How do you hold on to a surface where oily side chains sit right beside charged ones? The target, a response regulator receiver protein from Sandaracinus amylolyticus, offers a site made of helices and loops, with leucine, methionine and phenylalanine mixed in among acids and the odd arginine. A binder has to cover the former while accommodating the latter.

The target sequence: MAVSRPVELEDLPAWRAHVLVATADAAERASIADALRKDGHLVSVVEDGVELLEHLDGADPTSRAQLVLADVELDGFTGLEVLGMTDGTPGRPPIVLLSSRVDLPMRGAARQFGAAALVPKPFDIDELRLLVGSMLRPHYRSPACAA

The starting design, a 94-residue minibinder: MKEALKMLKEKEGTVPEVRRQMGKEIMEGFAELAQLKDREEILELGNEMLEVLDLFKKFLNENAEGLDKKGRKVFKGKMKLINELEEIVRERIA

Predicted starting complex, target first:
């Protein structure tokens, strides 16, 4: 008798994982989530900085996202505030900031608080997919960032 | 003058807009302060930041009435963040 069970990490390819998408714009959020789900990732979505922070503070390690894509322009707490508030927290996943501003002050803050990347908006969805994959595959290096 | 300070002093923008702008600018300012090496620049920016953080606390308190549950979480979280940043800034400029 077949028994249905929840999807677990061992059911995913080795380079795919749980990704959290935190953006205020519903269409943008859906577009990112759909693209990453087609790549085989488990995708959770939140719409504001309160929900993002609650995920980062409250999720146990087995349900916590392994990568976060966060818009800077979130309601409640901005993505930059969340990045700063969680800096130094053990087990914090890599956080990629999405921002319409990538000027020197924004880049400096992203670096200071340990963002994994700062992605300018508007972005190419396929480039974002590749960036996500590269961050989740420890055996591969990003084609754009070979070092 | 930073954009959020102008909005506060001229009472421009909605409350959420001011909160977002201030949130970005205090984090950016803190990152800049952390990177400075010149003592005079550290003192100047650090003291400016303490004034800005104080104004932001006043703004948050003035707009705390009538908050729903999520708004109260934001208020408490921002107050905690501001107090932590103030401690670090004071230590930096000591």
């Amino acid at each position: 008798m077949a028994v249905s069970r929840p999807v677990e990490l061992e059911d995913l390819p080795a380079w795919r994982a749980h990704v959290l998408v935190a953006t205020a714009d519903a269409a943008e959020r859906a577009s990112i989530a759909d693209a990453l789900r087609k790549d085989g990732h488990l995708v959770s979505v939140v719409e504001d900085g309160v929900e993002l922070l609650e995920h980062l503070d409250g999720a146990d390690p087995t349900s916590r996202a392994q990568l976060v894509l966060a818009d800077v322009e979130l309601d409640g707490f901005t993505g930059l505030e969340v990045l700063g508030m969680t800096d130094g927290t053990p087990g914090r996943p890599p956080i990629v900031l999405l921002s319409s501003r990538v000027d020197l002050p924004m880049r400096g803050a992203a670096r200071q608080f340990g963002a994994a990347a700062l992605v300018p908006k508007p972005f190419d969805i396929d480039e974002l997919r590749l960036l996500v994959g590269s961050m989740l595959r420890p055996h591969y290096r990003s084609p754009a960032c070979a070092a | 003058m930073k954009e959020a300070l102008k909005m506060l002093k001229e009472k421009e923008g909605t409350v959420p807009e001011v909160r977002r702008q201030m949130g970005k600018e205090i984090m950016e300012g803190f990152a800049e302060l952390a990177q400075l090496k010149d003592r005079e620049e550290i003192l100047e920016l650090g003291n400016e930041m303490l004034e800005v953080l104080d104004l932001f606390k006043k703004f948050l308190n003035e707009n705390a009435e009538g908050l729903d549950k999520k708004g109260r979480k934001v208020f408490k979280g921002k107050m905690k963040l501001i107090n932590e940043l103030e401690e670090i800034v004071r230590e930096r400029i000591a």

Every structure and outcome here is computed, not measured. The binder meets the target through its second and fourth helices, and each candidate is built on the running best and compared with it.

The first candidate is R20H, in helix 2. On this prediction, it would make binding much weaker. The arginine forms salt bridges with the target's loop residues E73 and D75 and rests against T78. Histidine, shorter and mostly uncharged, only grazes the loop, and the binder's K24 also slips off target V72 and T78. Lost reach and lost charge could both be responsible.

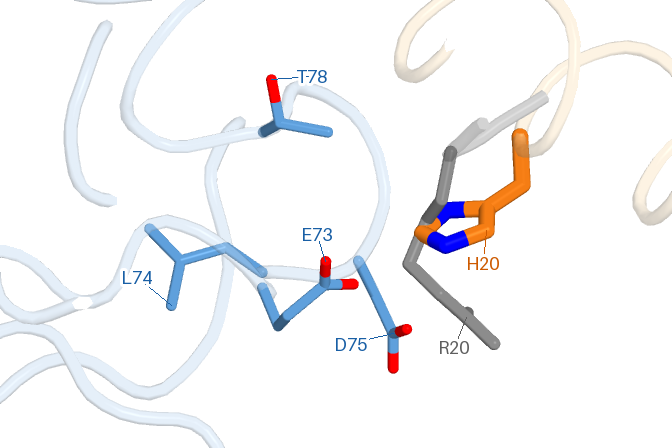
R20H near target E73, D75 and T78, with the old side chain in gray, the new one in orange and target residues in blue. Here and below, any dashes link polar atoms that lie close in one sampled model; the description keeps to bonds found in a majority of the models.

One turn along the helix comes K24A, and this variant is predicted to associate less readily than the running best. The lysine lies across the target's V72, E73 and T78 and pairs with E73, though it also sits near the like charge of R101. Alanine merely brushes target L80. Shedding that repulsion apparently cannot make up for the vacated space.

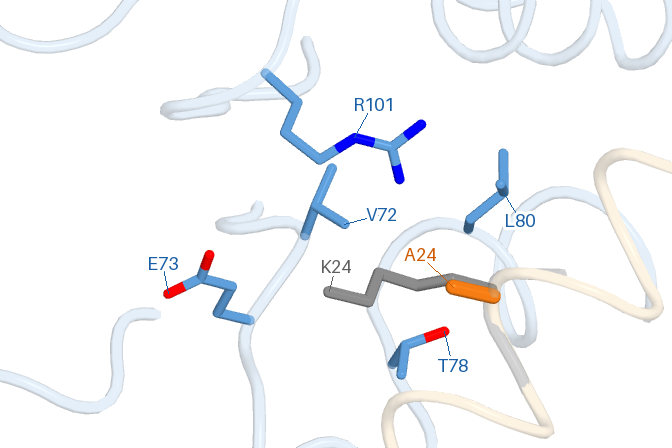
K24A among target V72, E73, T78, L80 and R101.

The predicted effect of K24F is that binding gets stronger. Phenylalanine keeps the contacts with target V72, E73 and T78, extends to L80 and M106, and brings no positive charge near R101. Neither it nor the binder's R20 makes a salt bridge with E73, so nonpolar coverage seems worth more here than those pairings. K24F is carried forward.

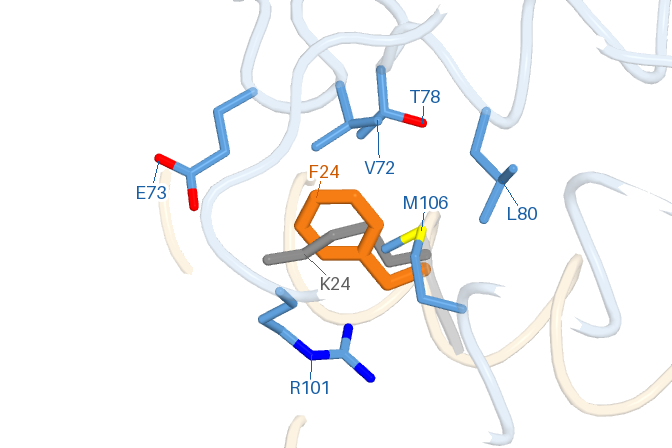
K24F with target V72, E73, T78, L80, R101 and M106.

Next under evaluation is R19Q+F24I+F30V, all in helix 2, and the result is a tighter predicted binder than the running best. Position 19 has no lasting contact with the target before or after. Isoleucine at 24 touches just V72 and T78, while valine at 30 meets target F113 as phenylalanine did. The binder's Q35 also gains a hydrogen bond to target Q112. These contacts do not clearly explain the gain, and no single mutation can take the credit. All three join the running best.

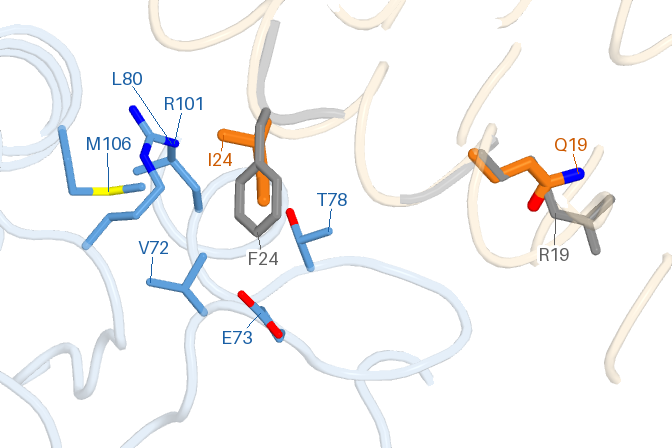
F24I and R19Q, with target residues including V72, T78, L80 and M106.

With K73F+K78Q+L81F, in helix 4, predicted affinity stays put. F73 trades a salt bridge to the target's E54 for nonpolar contact with V50, L53 and F77. Q78 replaces a salt bridge to target E81 with a hydrogen bond and lets go of the G76 backbone. F81 shifts from target E81 toward G84 while keeping M85. New packing may simply offset the lost polar interactions, and the set is not kept.

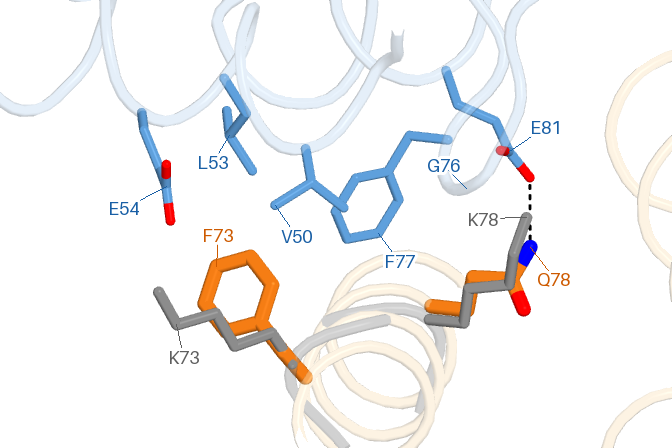
K78Q and K73F with target V50, L53, E54, G76, F77 and E81.

Grafting V30R onto the running best leaves its modelled grip about the same. Arginine lies against target F113 just as valine does, plausibly through the hydrocarbon part of its side chain. The hydrogen bond from binder Q35 to target Q112 disappears at no evident cost. Valine stays.

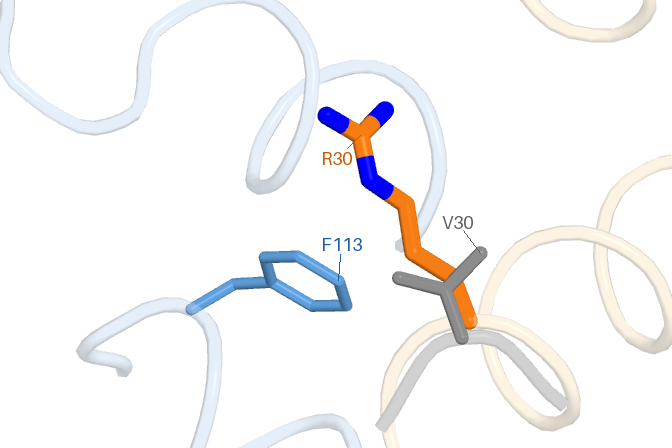
V30R beside target F113.

On this prediction, Q35M would make binding no different. Methionine gives up the glutamine's hydrogen bond to target Q112 and only skims R111, another sign that this bond contributes little.

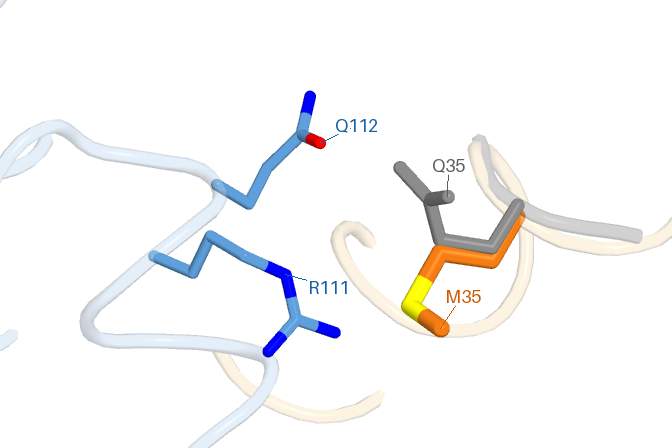
Q35M near target R111 and Q112.

Taken alone, K73F gives a variant expected to associate as readily as the running best. The ring again settles against target V50, L53 and F77 in place of the E54 salt bridge, and the binder's K70 loses its pairing with target E51. It looks like an even exchange, and the lysine remains.

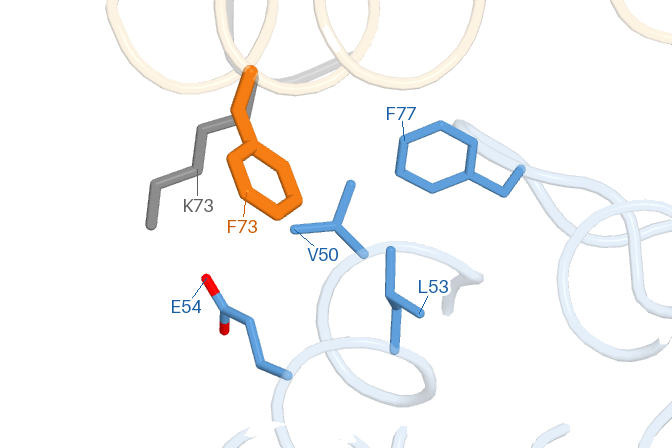
K73F with target V50, L53, E54 and F77.

The predicted effect of K70Y+K73Y+G77W is that binding gets weaker. Y70 still touches the target's V50 but cannot make the lysine's salt bridges to D48 and E51. Y73 leaves E54 for V50 and F77, and tryptophan reaches target L53 and F77 from a spot where glycine made only faint contact. Removing both lysines from this acidic patch may cost more than the rings return, though crowding is also possible. The candidate is dropped.

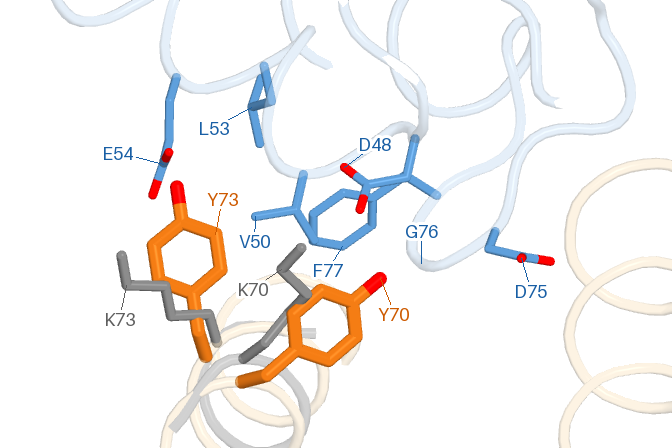
K70Y and K73Y with target residues including D48, V50, E54 and F77.

Back in helix 2, Q35E yields a binder predicted to be about as tight as the running best. Glutamate exchanges the hydrogen bond to target Q112 for a salt bridge with R111. Ion pairs at the edge of an interface compete with water, which may be why this one earns nothing.

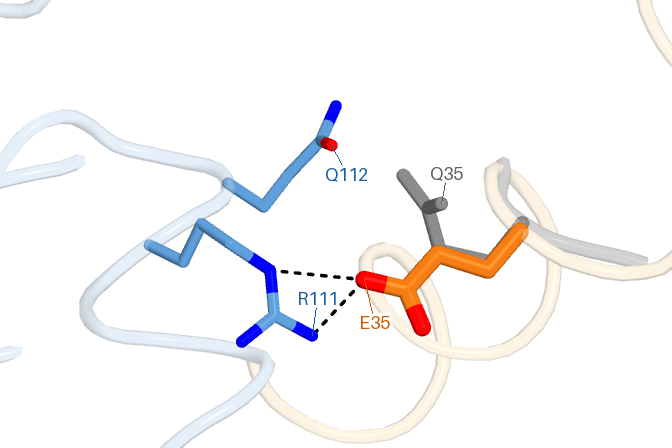
Q35E near target R111 and Q112.

With V74I, in helix 4, affinity is expected to hold steady. Valine sits against the target's G76, and the extra carbon of isoleucine extends that to V50 and F77. Meanwhile binder K70 parts from target E51. The added contact brings no net benefit, so valine stays.

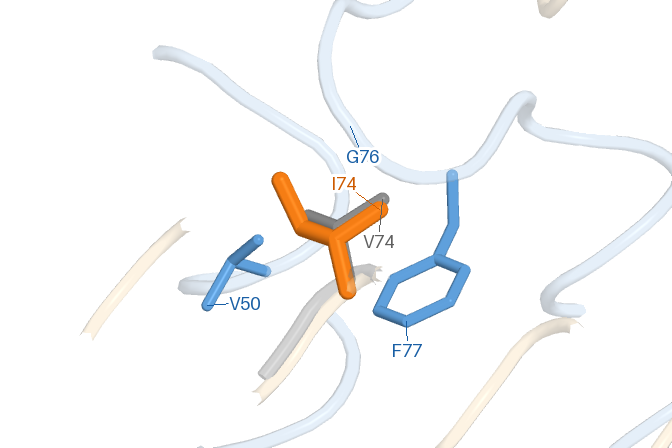
V74I with target V50, G76 and F77.

Adding Q35I to the running best leaves its computed hold on the target unchanged. Isoleucine loses the bond to target Q112 and finds no stable partner. Since glutamine, methionine, glutamate and isoleucine all fare alike, position 35 appears to matter little.

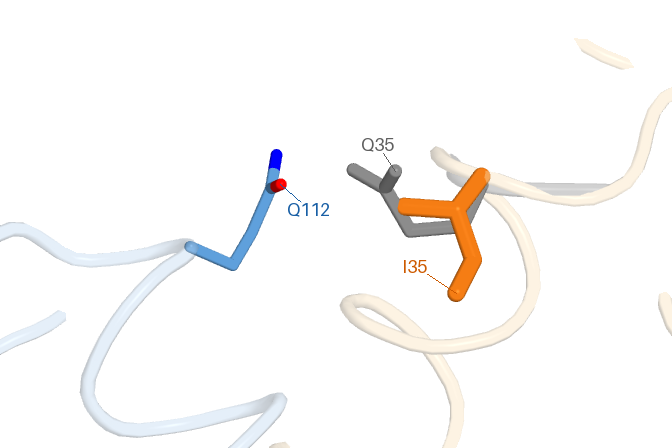
Q35I near target Q112.

E28D+K70Y+K73I would, by this prediction, make binding far weaker. The shorter D28 keeps the salt bridge to target R101 and the contact with P105, and is no longer close to the like-charged D103. Y70 and I73 both touch target V50, but the bridges to D48, E51 and E54 are gone. In helix 2, R20 and I24 also come away from target T78. Blame cannot be assigned to one mutation, although this is again a setback in which both lysines are removed. The running best stands.

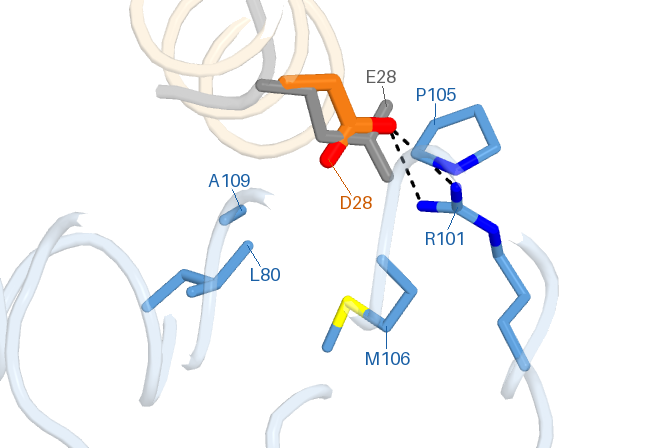
E28D with target residues including R101, P105 and M106.

The Q35E+G77K+L81T variant is expected to associate about as readily as the running best. E35 again pairs with target R111. K77 stretches along the target's L53, F77 and M85 and forms a salt bridge with D57, while the smaller T81 leaves target E81 and hardly reaches M85. Gains at 77 may balance losses at 81, and nothing is carried forward.

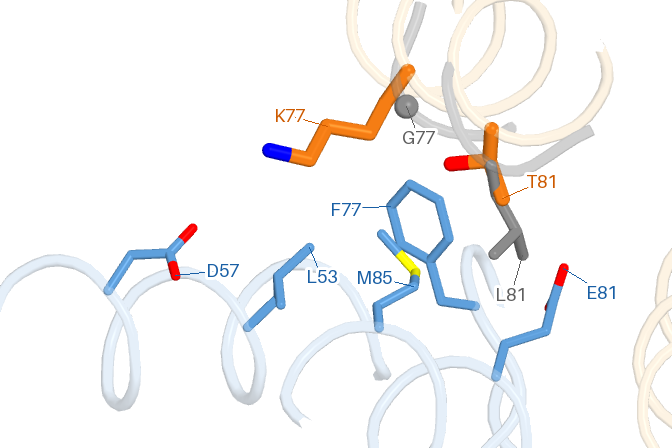
G77K and L81T with target L53, D57, F77, E81 and M85.

The predicted effect of I24R+M27A+A34S is that binding gets much weaker. Arginine at 24 pairs with target E73 but abandons V72 and T78 and presses against the positive R101. Alanine at 27 still touches target L80 and F113, with far less bulk than methionine, and loses E81. Serine at 34 turns a faint contact with target Q112 into a hydrogen bond. Charge repulsion and thinner packing are plausible causes, but they cannot be separated here.

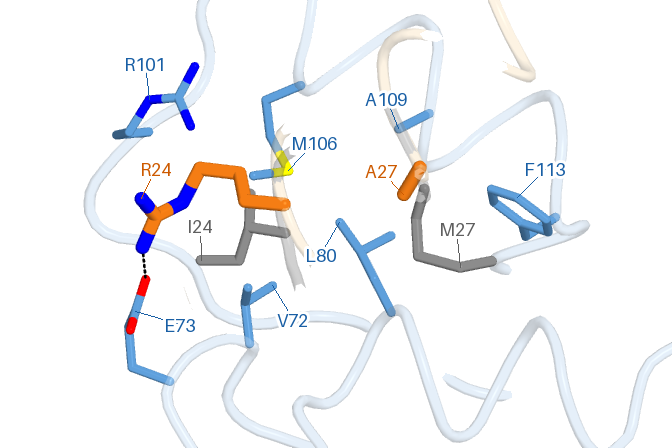
I24R and M27A with target residues including V72, E73, L80, R101 and F113.

The best design overall is therefore the starting design with R19Q+K24I+F30V. It is predicted to bind far better than the start, and its interface is modelled with confidence.

The final sequence: MKEALKMLKEKEGTVPEVQRQMGIEIMEGVAELAQLKDREEILELGNEMLEVLDLFKKFLNENAEGLDKKGRKVFKGKMKLINELEEIVRERIA

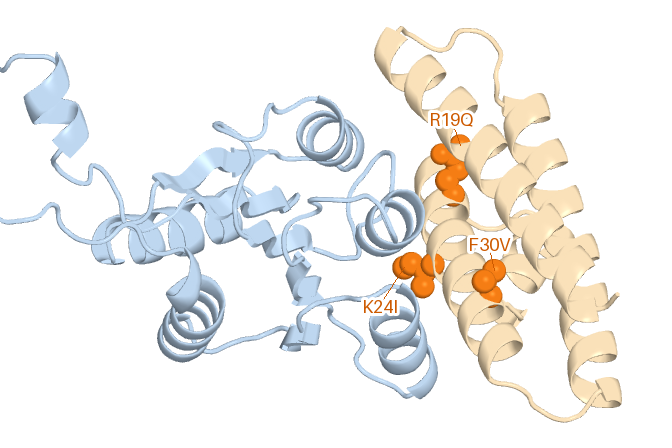
The final complex, with the target in pale blue, the binder in pale orange and side chains that differ from the start as orange spheres.

So what does this target want? In helix 2, the predictions favor a substantial hydrophobic side chain at binder position 24, isoleucine or phenylalanine, over target V72 and T78. They favor arginine over histidine at 20, perhaps for its reach, since in the final model it lies against target E73 and T78 without a salt bridge. M27, covering target L80 and F113, and E28, paired with R101, are worth keeping, though neither was changed alone.

In helix 4, the predictions favor retaining positive charge toward the target's acids, especially K70 opposite D48, with V74, K78 and L81 resting on the target's G76, F77, E81 and M85. Binder positions 30, 35, 73 and 74 tolerate the single substitutions tried, and extra contacts there bring no predicted gain. The things to avoid are a tiny or positively charged residue at 24, histidine at 20, and replacing K70 and K73 together with uncharged side chains.